Scientist: A tyrosine flanked by arginines stands out at this site on a CoA-binding protein from a Crocinitomicaceae bacterium.

The target sequence: MNLAKKNTVLVLGASPNFNRYSYRAVTELNQQNYDVTAVGRRNGDINGIKIHQTIPTAQYDIITVYLNVQNQRLYEQKLIQLKPKRIILNPGAENPSFEKLAHKNGIEVIVACSLVMLSLRNFELKL

The starting binder, an 80-residue minibinder: MTELEKETYAEAALMAAVGQGKKGWKEYAEIAVRYMAKLSPEQRKEVIELAKKRRKERGLKPIKEAKKFLIEKLREALEQ

Modelled complex:
């Protein structure tokens, strides 16, 4: 049994709308005992997890992205500067030019659905 | 395709075929097709075989309706 919190995870593109995948991801990450930070445009919370409108100053092991390419452009340089161990680009967030940029800067990029990874329990595998 | 991606795509296909949750199986089918349609035929076979192996290891049976939906959606995506 692991008594410590798992990795620190930023959910970029979080929404207070329970029908959104990002809402479900924040919920599932919290239930699996990850240290979750939610960032999105709309104020609110997800089952007690506050949604921040700017990325808090912190170290993030994994950043999971629920933004389309246009909205990602506002964050791309910041994501590189944050130097997470892994970035996950969820369905609708695929961004080949950013994948190349991140890889060039030593950041692992996974093009996959985070909810599926959480179900499989491989979200943090080989981090 | 990385090993982590392969495992994840296979899990999506598995979840689609065994009908996980009332909303989940169609969503998983769309996710699985999104990724599998971009793979080479050989990589796609690897994903499908891994999904079948994982299903058998867990003692799960495919649901005919869900499996049929997944196959049809994949066929449609490959023809486009």
């Amino acid at each position: 049994m692991n008594l410590a919190k798992k990795n620190t995870v930023l959910v970029l593109g979080a929404s207070p709308n329970f029908n959104r995948y990002s809402y479900r991801a924040v919920t599932e990450l919290n239930q699996q005992n990850y240290d979750v930070t939610a960032v999105g445009r709309r104020n609110g919370d997800i089952n007690g997890i506050k949604i921040h409108q700017t990325i808090p100053t912190a170290q993030y092991d994994i950043i999971t992205v629920y933004l389309n390419v246009q909205n990602q452009r506002l964050y791309e340089q910041k994501l590189i500067q944050l130097k997470p161990k892994r970035i996950i680009l969820n369905p609708g967030a695929e961004n080949p030019s950013f994948e190349k940029l991140a890889h060039k800067n030593g950041i692992e990029v996974i093009v996959a659905c985070s909810l599926v990874m959480l179900s499989l329990r491989n979200f943090e595998l080989k981090l | 395709m990385t090993e982590l991606e392969k495992e994840t795509y296979a899990e999506a296909a598995l979840m689609a075929a065994v009908g996980q949750g009332k909303k989940g199986w169609k969503e998983y089918a769309e996710i699985a097709v999104r990724y599998m349609a971009k793979l080479s035929p050989e990589q796609r076979k690897e994903v499908i075989e891994l999904a079948k192996k994982r299903r058998k290891e867990r003692g799960l049976k495919p649901i005919k309706e869900a499996k049929k939906f997944l196959i049809e959606k994949l066929r449609e995506a490959l023809e486009q």

Colleague: That tyrosine is the target's Tyr21, near a hydrophobic stretch running from Ile110 to Leu120. All structures and outcomes here are computed, not measured. Each design mutates the binder and is compared with the baseline, the best design so far.

Scientist: How does phenylalanine in place of Tyr9 fare?

Colleague: Worse, by prediction. In the binder's first helix, Tyr9 lies against target Ala112 and hydrogen-bonds to the backbone of Val111. Phenylalanine gives no reliable pose, suggesting that the missing hydroxyl matters.

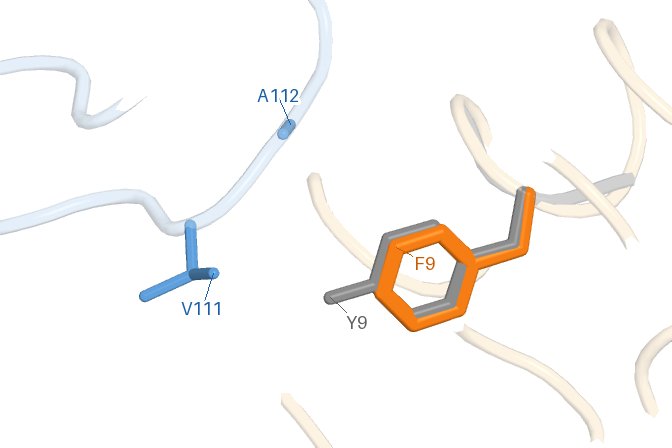
Phenylalanine (orange) in place of Tyr9 (gray), overlaid on the earlier pose beside target Val111 and Ala112 (blue). Dashes in these pictures mark polar contacts in a single prediction; some don't hold up in repeat predictions, and the text doesn't count them.

Scientist: Were the binder to carry asparagine in place of Glu11 and glycine in place of Arg34, how would it fare?

Colleague: Likely worse. Glu11 rests on target Val116 and Leu120, while Arg34, in the second helix, touches target Pro91 and forms a salt bridge with Glu94. The new pose is uncertain, and either mutation could be responsible.

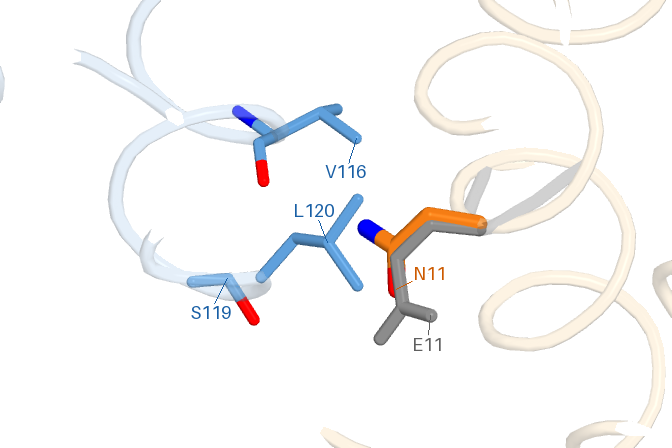
Asparagine in place of Glu11, overlaid on the earlier pose near target Val116, Ser119 and Leu120.

Scientist: Do isoleucine in place of Leu4 and methionine in place of Glu5 strengthen binding?

Colleague: Yes, predicted binding is far stronger, and this becomes the baseline. Ile4 keeps leucine's contacts with target Ile110 and Leu125, though not Met117 or Asn122. Met5 trades a hydrogen bond to the target's Val111 backbone for packing against Ile110 and Val111. Covering that hydrophobic strand plausibly helps, but neither mutation earns the credit alone.

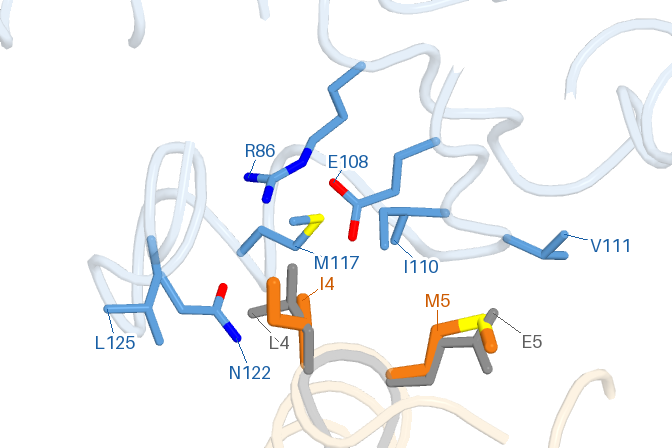
Isoleucine and methionine in place of Leu4 and Glu5, near target Ile110, Val111 and Leu125.

Scientist: How does leucine in place of Lys22 compare?

Colleague: It is predicted to fare far worse. Lys22, in a binder loop, only grazes target Arg24, whereas leucine packs against target Leu115. That added contact doesn't explain the drop.

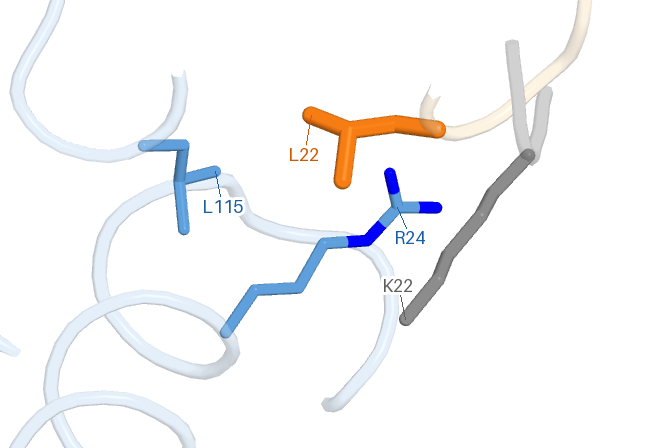
Leucine in place of Lys22, with target Arg24 and Leu115.

Scientist: And were it tryptophan in place of Lys22?

Colleague: Likely better, and it joins the baseline. Tryptophan spreads across target Asn19, Arg20, Tyr21, Arg24 and Leu115. Binder Ile31 gains contact with target Tyr21 and Pro91, although binder Glu27 loses its packing on Tyr21 and its salt bridge with Arg24. A broad aromatic ring seems to suit this patch in a way that hydrophobicity alone does not.

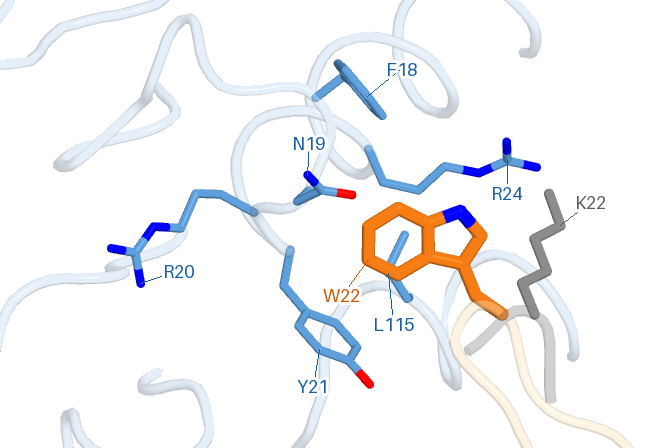
Tryptophan in place of Lys22, among target Asn19, Arg20, Tyr21, Arg24 and Leu115.

Scientist: Does aspartate in place of Glu11 strengthen binding?

Colleague: No, predicted binding weakens sharply, with no dependable pose. The charge is unchanged, so glutamate's extra methylene may be what lets it lie across target Val116 and Leu120. Aspartate also favors helices less.

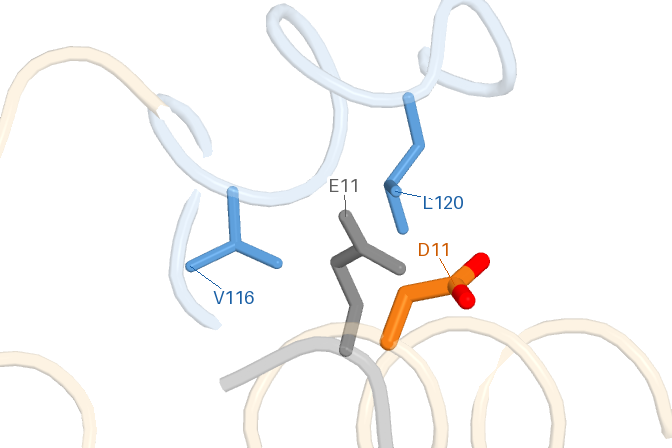
Aspartate in place of Glu11, with target Val116 and Leu120.

Scientist: How does glycine in place of Glu11 fare, together with lysine in place of Arg58?

Colleague: Far worse in the predictions. Glycine leaves target Val116 and scarcely reaches Leu120. In the third helix, Arg58 brushes that same leucine, but lysine makes no lasting contact. Binder Ile4 and Met15 gain packing, while Met5 loses target Val111 and Thr8 loses its hydrogen bond to target Asn122. This fits a need for length at position 11, without isolating it.

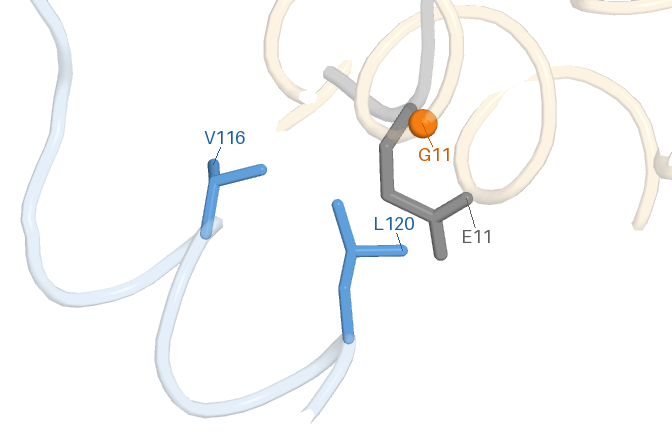
Glycine in place of Glu11, with target Val116 and Leu120.

Scientist: Were the binder to carry lysine in place of Tyr35, how would it fare?

Colleague: Likely far worse. From the second helix, the tyrosine ring lies against target Pro91, Val111 and Ala112. No convincing pose emerges with lysine, whose flexible, charged chain probably suits that nonpolar surface poorly.

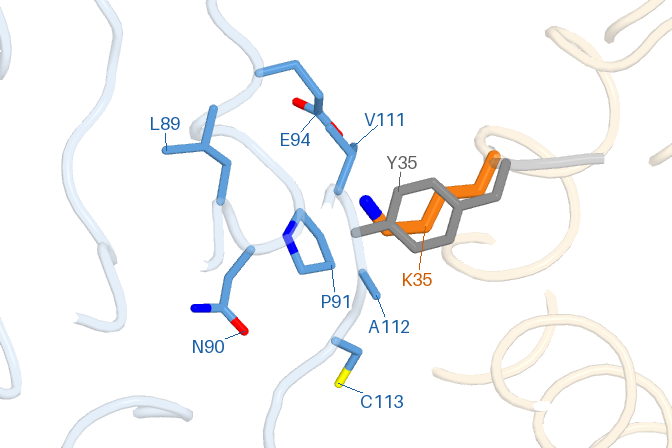
Lysine in place of Tyr35, overlaid on the earlier pose near target Pro91, Val111 and Ala112.

Scientist: Do methionine in place of Ala12 and serine in place of Lys23 strengthen binding?

Colleague: No, it is expected to be much weaker. In the first helix, methionine adds target Cys113 to alanine's contact with Val116. In the loop, serine hydrogen-bonds to target Tyr21, but lysine's packing there and its bond to the Asn19 backbone disappear. Binder Trp22 also loses target Asn19 and Arg20, and Met5 loses Val111. Crowding or a loosened loop could be the cause.

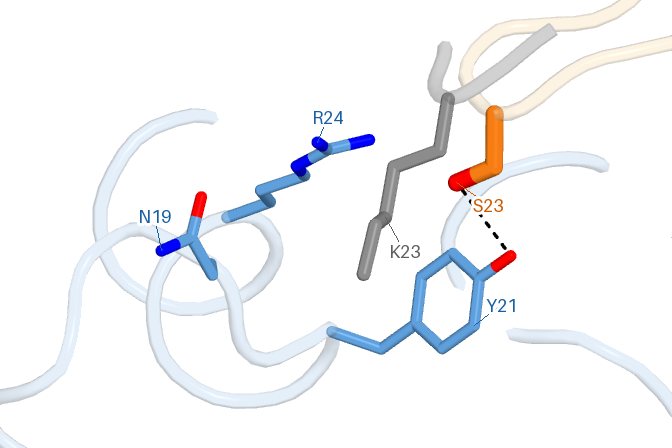
Serine in place of Lys23, with target Asn19, Tyr21 and Arg24.

Scientist: How does isoleucine in place of both Met5 and Tyr35 fare?

Colleague: The prediction is far worse, and the pose is unreliable. Branched isoleucine may lack methionine's reach toward target Ile110 and Val111, or tyrosine's flat face against Pro91 and Ala112. Their effects can't be separated.

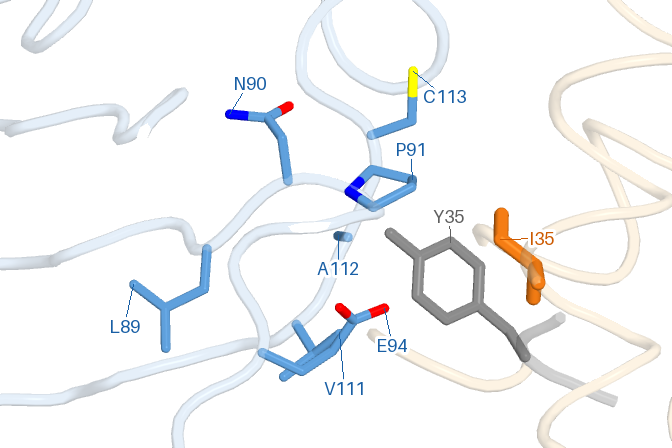
Isoleucine in place of Tyr35, near target Pro91, Val111 and Ala112.

Scientist: Suppose the binder carries glutamate in place of Ile4 and lysine in place of Tyr9?

Colleague: Likely far worse, with no trustworthy pose. Charged groups replace both the packing against target Ile110 and Leu125 and the ring that bonds to the Val111 backbone. Either could be costly on such a hydrophobic surface.

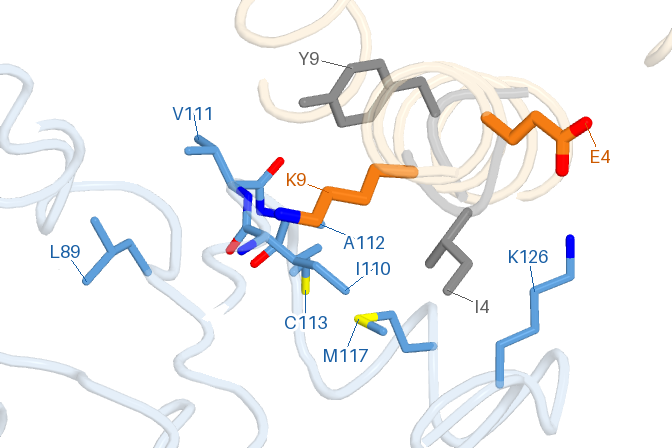
Glutamate and lysine in place of Ile4 and Tyr9, overlaid on the earlier pose near target Ile110, Val111 and Ala112.

Scientist: Do isoleucine in place of Glu7 and glutamine in place of Trp22 strengthen binding?

Colleague: No, modelled binding falls steeply, and the binder sits differently. Neither new residue holds a target contact. Glu7, in the first helix, only skims target Leu120, Asn122 and Leu125, so losing tryptophan's broad contact around Tyr21 is the likelier cause, though that is an inference.

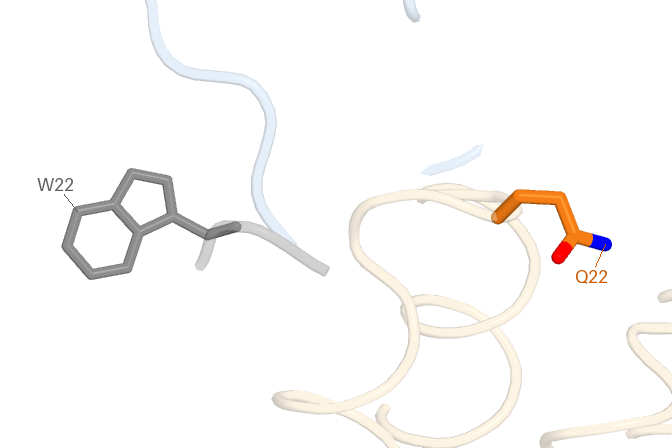
Glutamine in place of Trp22, with the old binder laid onto the new pose and no target residue close enough to draw.

Scientist: How does lysine in place of Arg34 fare?

Colleague: Far worse, as computed. The salt bridge with target Glu94 survives, but the packing against Pro91 and Glu94 goes. Binder Met5 and Trp22 also lose target Val111 and Asn19, respectively. Arginine's flat guanidinium group apparently supplies more than charge.

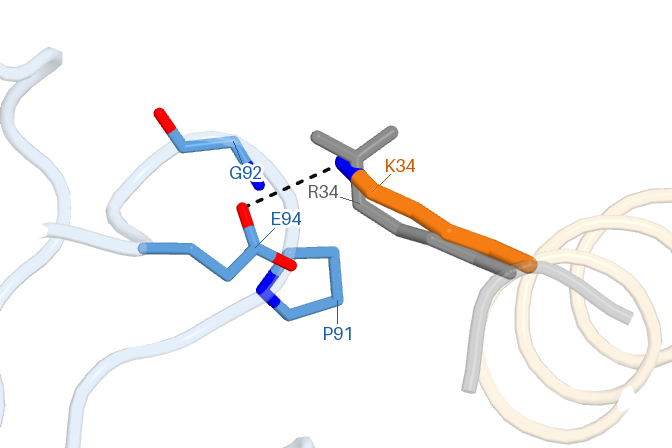
Lysine in place of Arg34, with target Pro91, Gly92 and Glu94.

Scientist: Were there valine in place of Lys23 and arginine in place of Tyr28, how would the binder fare?

Colleague: Likely far worse, and its placement is uncertain. Valine's side chain cannot hydrogen-bond to the target's Asn19 backbone, and arginine puts a charge where the second helix rests a ring on target Val116. Either might account for it.

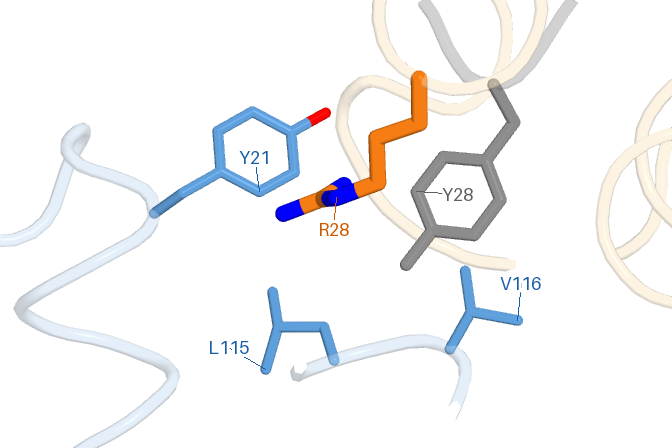
Arginine in place of Tyr28, overlaid on the earlier pose near target Tyr21, Leu115 and Val116.

Scientist: Do arginine in place of Ile31 and lysine in place of Arg34 strengthen binding?

Colleague: No, predicted binding is far weaker, without a credible pose. Ile31 nestles among target Tyr21, Pro91 and Cys113, probably an awkward spot for a charge. But Lys34 alone already fares far worse, so the effect of Arg31 is unknown.

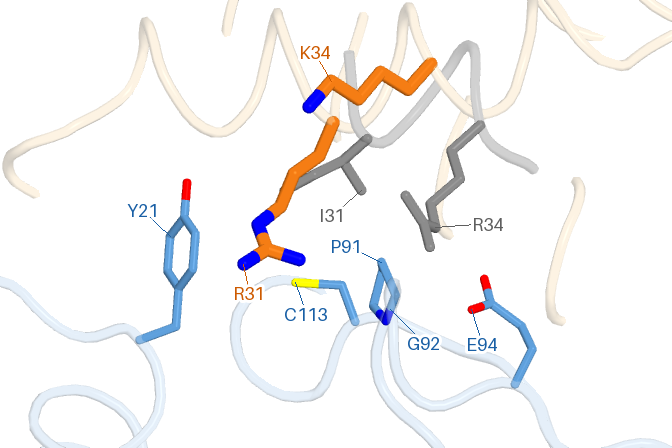
Arginine and lysine in place of Ile31 and Arg34, near target Tyr21, Pro91, Glu94 and Cys113.

Scientist: How does leucine in place of Ala12 fare, alongside lysine in place of Arg58?

Colleague: It is predicted to fare worse. Leucine touches target Val116 just as alanine does, and Lys58 loses the faint contact with target Leu120. Binder Glu27 regains packing on target Tyr21, but Ile31 loses it, while Met5 and Trp22 lose target Val111 and Asn19. Extra bulk may shift the binder, though neither mutation is isolated.

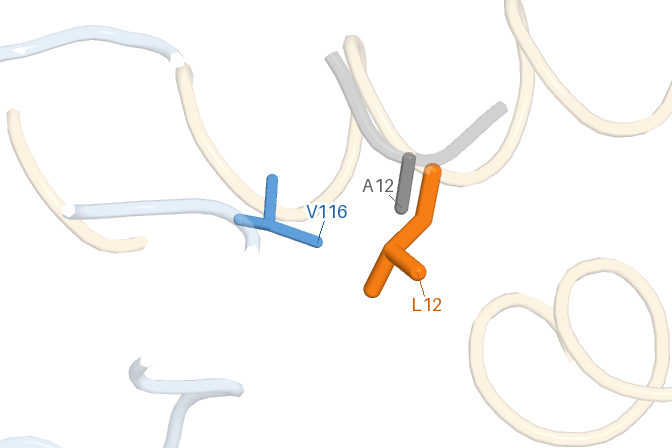
Leucine in place of Ala12, beside target Val116.

Scientist: Which design is best overall?

Colleague: The one carrying Ile4, Met5 and Trp22. It is predicted to fare far better than the start, with a confidently modelled interface.

Its sequence: MTEIMKETYAEAALMAAVGQGWKGWKEYAEIAVRYMAKLSPEQRKEVIELAKKRRKERGLKPIKEAKKFLIEKLREALEQ

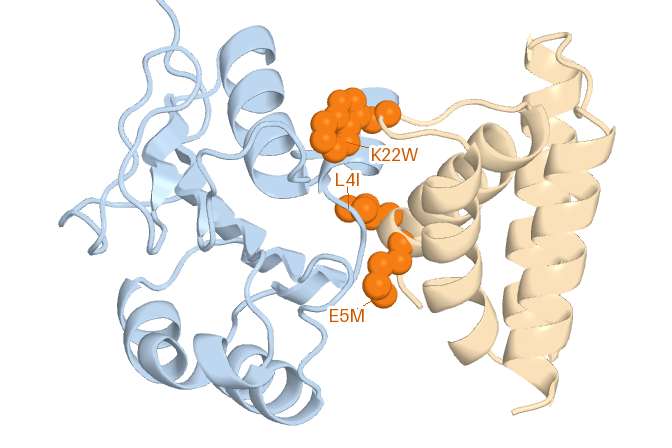
The final complex, with the target pale blue, the binder pale orange and the side chains changed from the start as orange spheres.

Scientist: So what does this target want from a binder?

Colleague: The predictions favor hydrophobic side chains at binder positions 4 and 5, over target Ile110, and tryptophan at 22, against the patch around Tyr21. They favor keeping Tyr9 for its backbone hydrogen bond, Glu11 for its reach, Arg34 for packing as well as charge, and Tyr35 for its ring. Binder Thr8, Ala12, Lys23, Tyr28 and Ile31 complete the main interface, though none is mutated alone. The predictions argue against shortening position 11, placing new charges on the hydrophobic face and, more tentatively, enlarging position 12. Even conservative swaps fare poorly when they remove a hydroxyl, a methylene or a flat packing surface.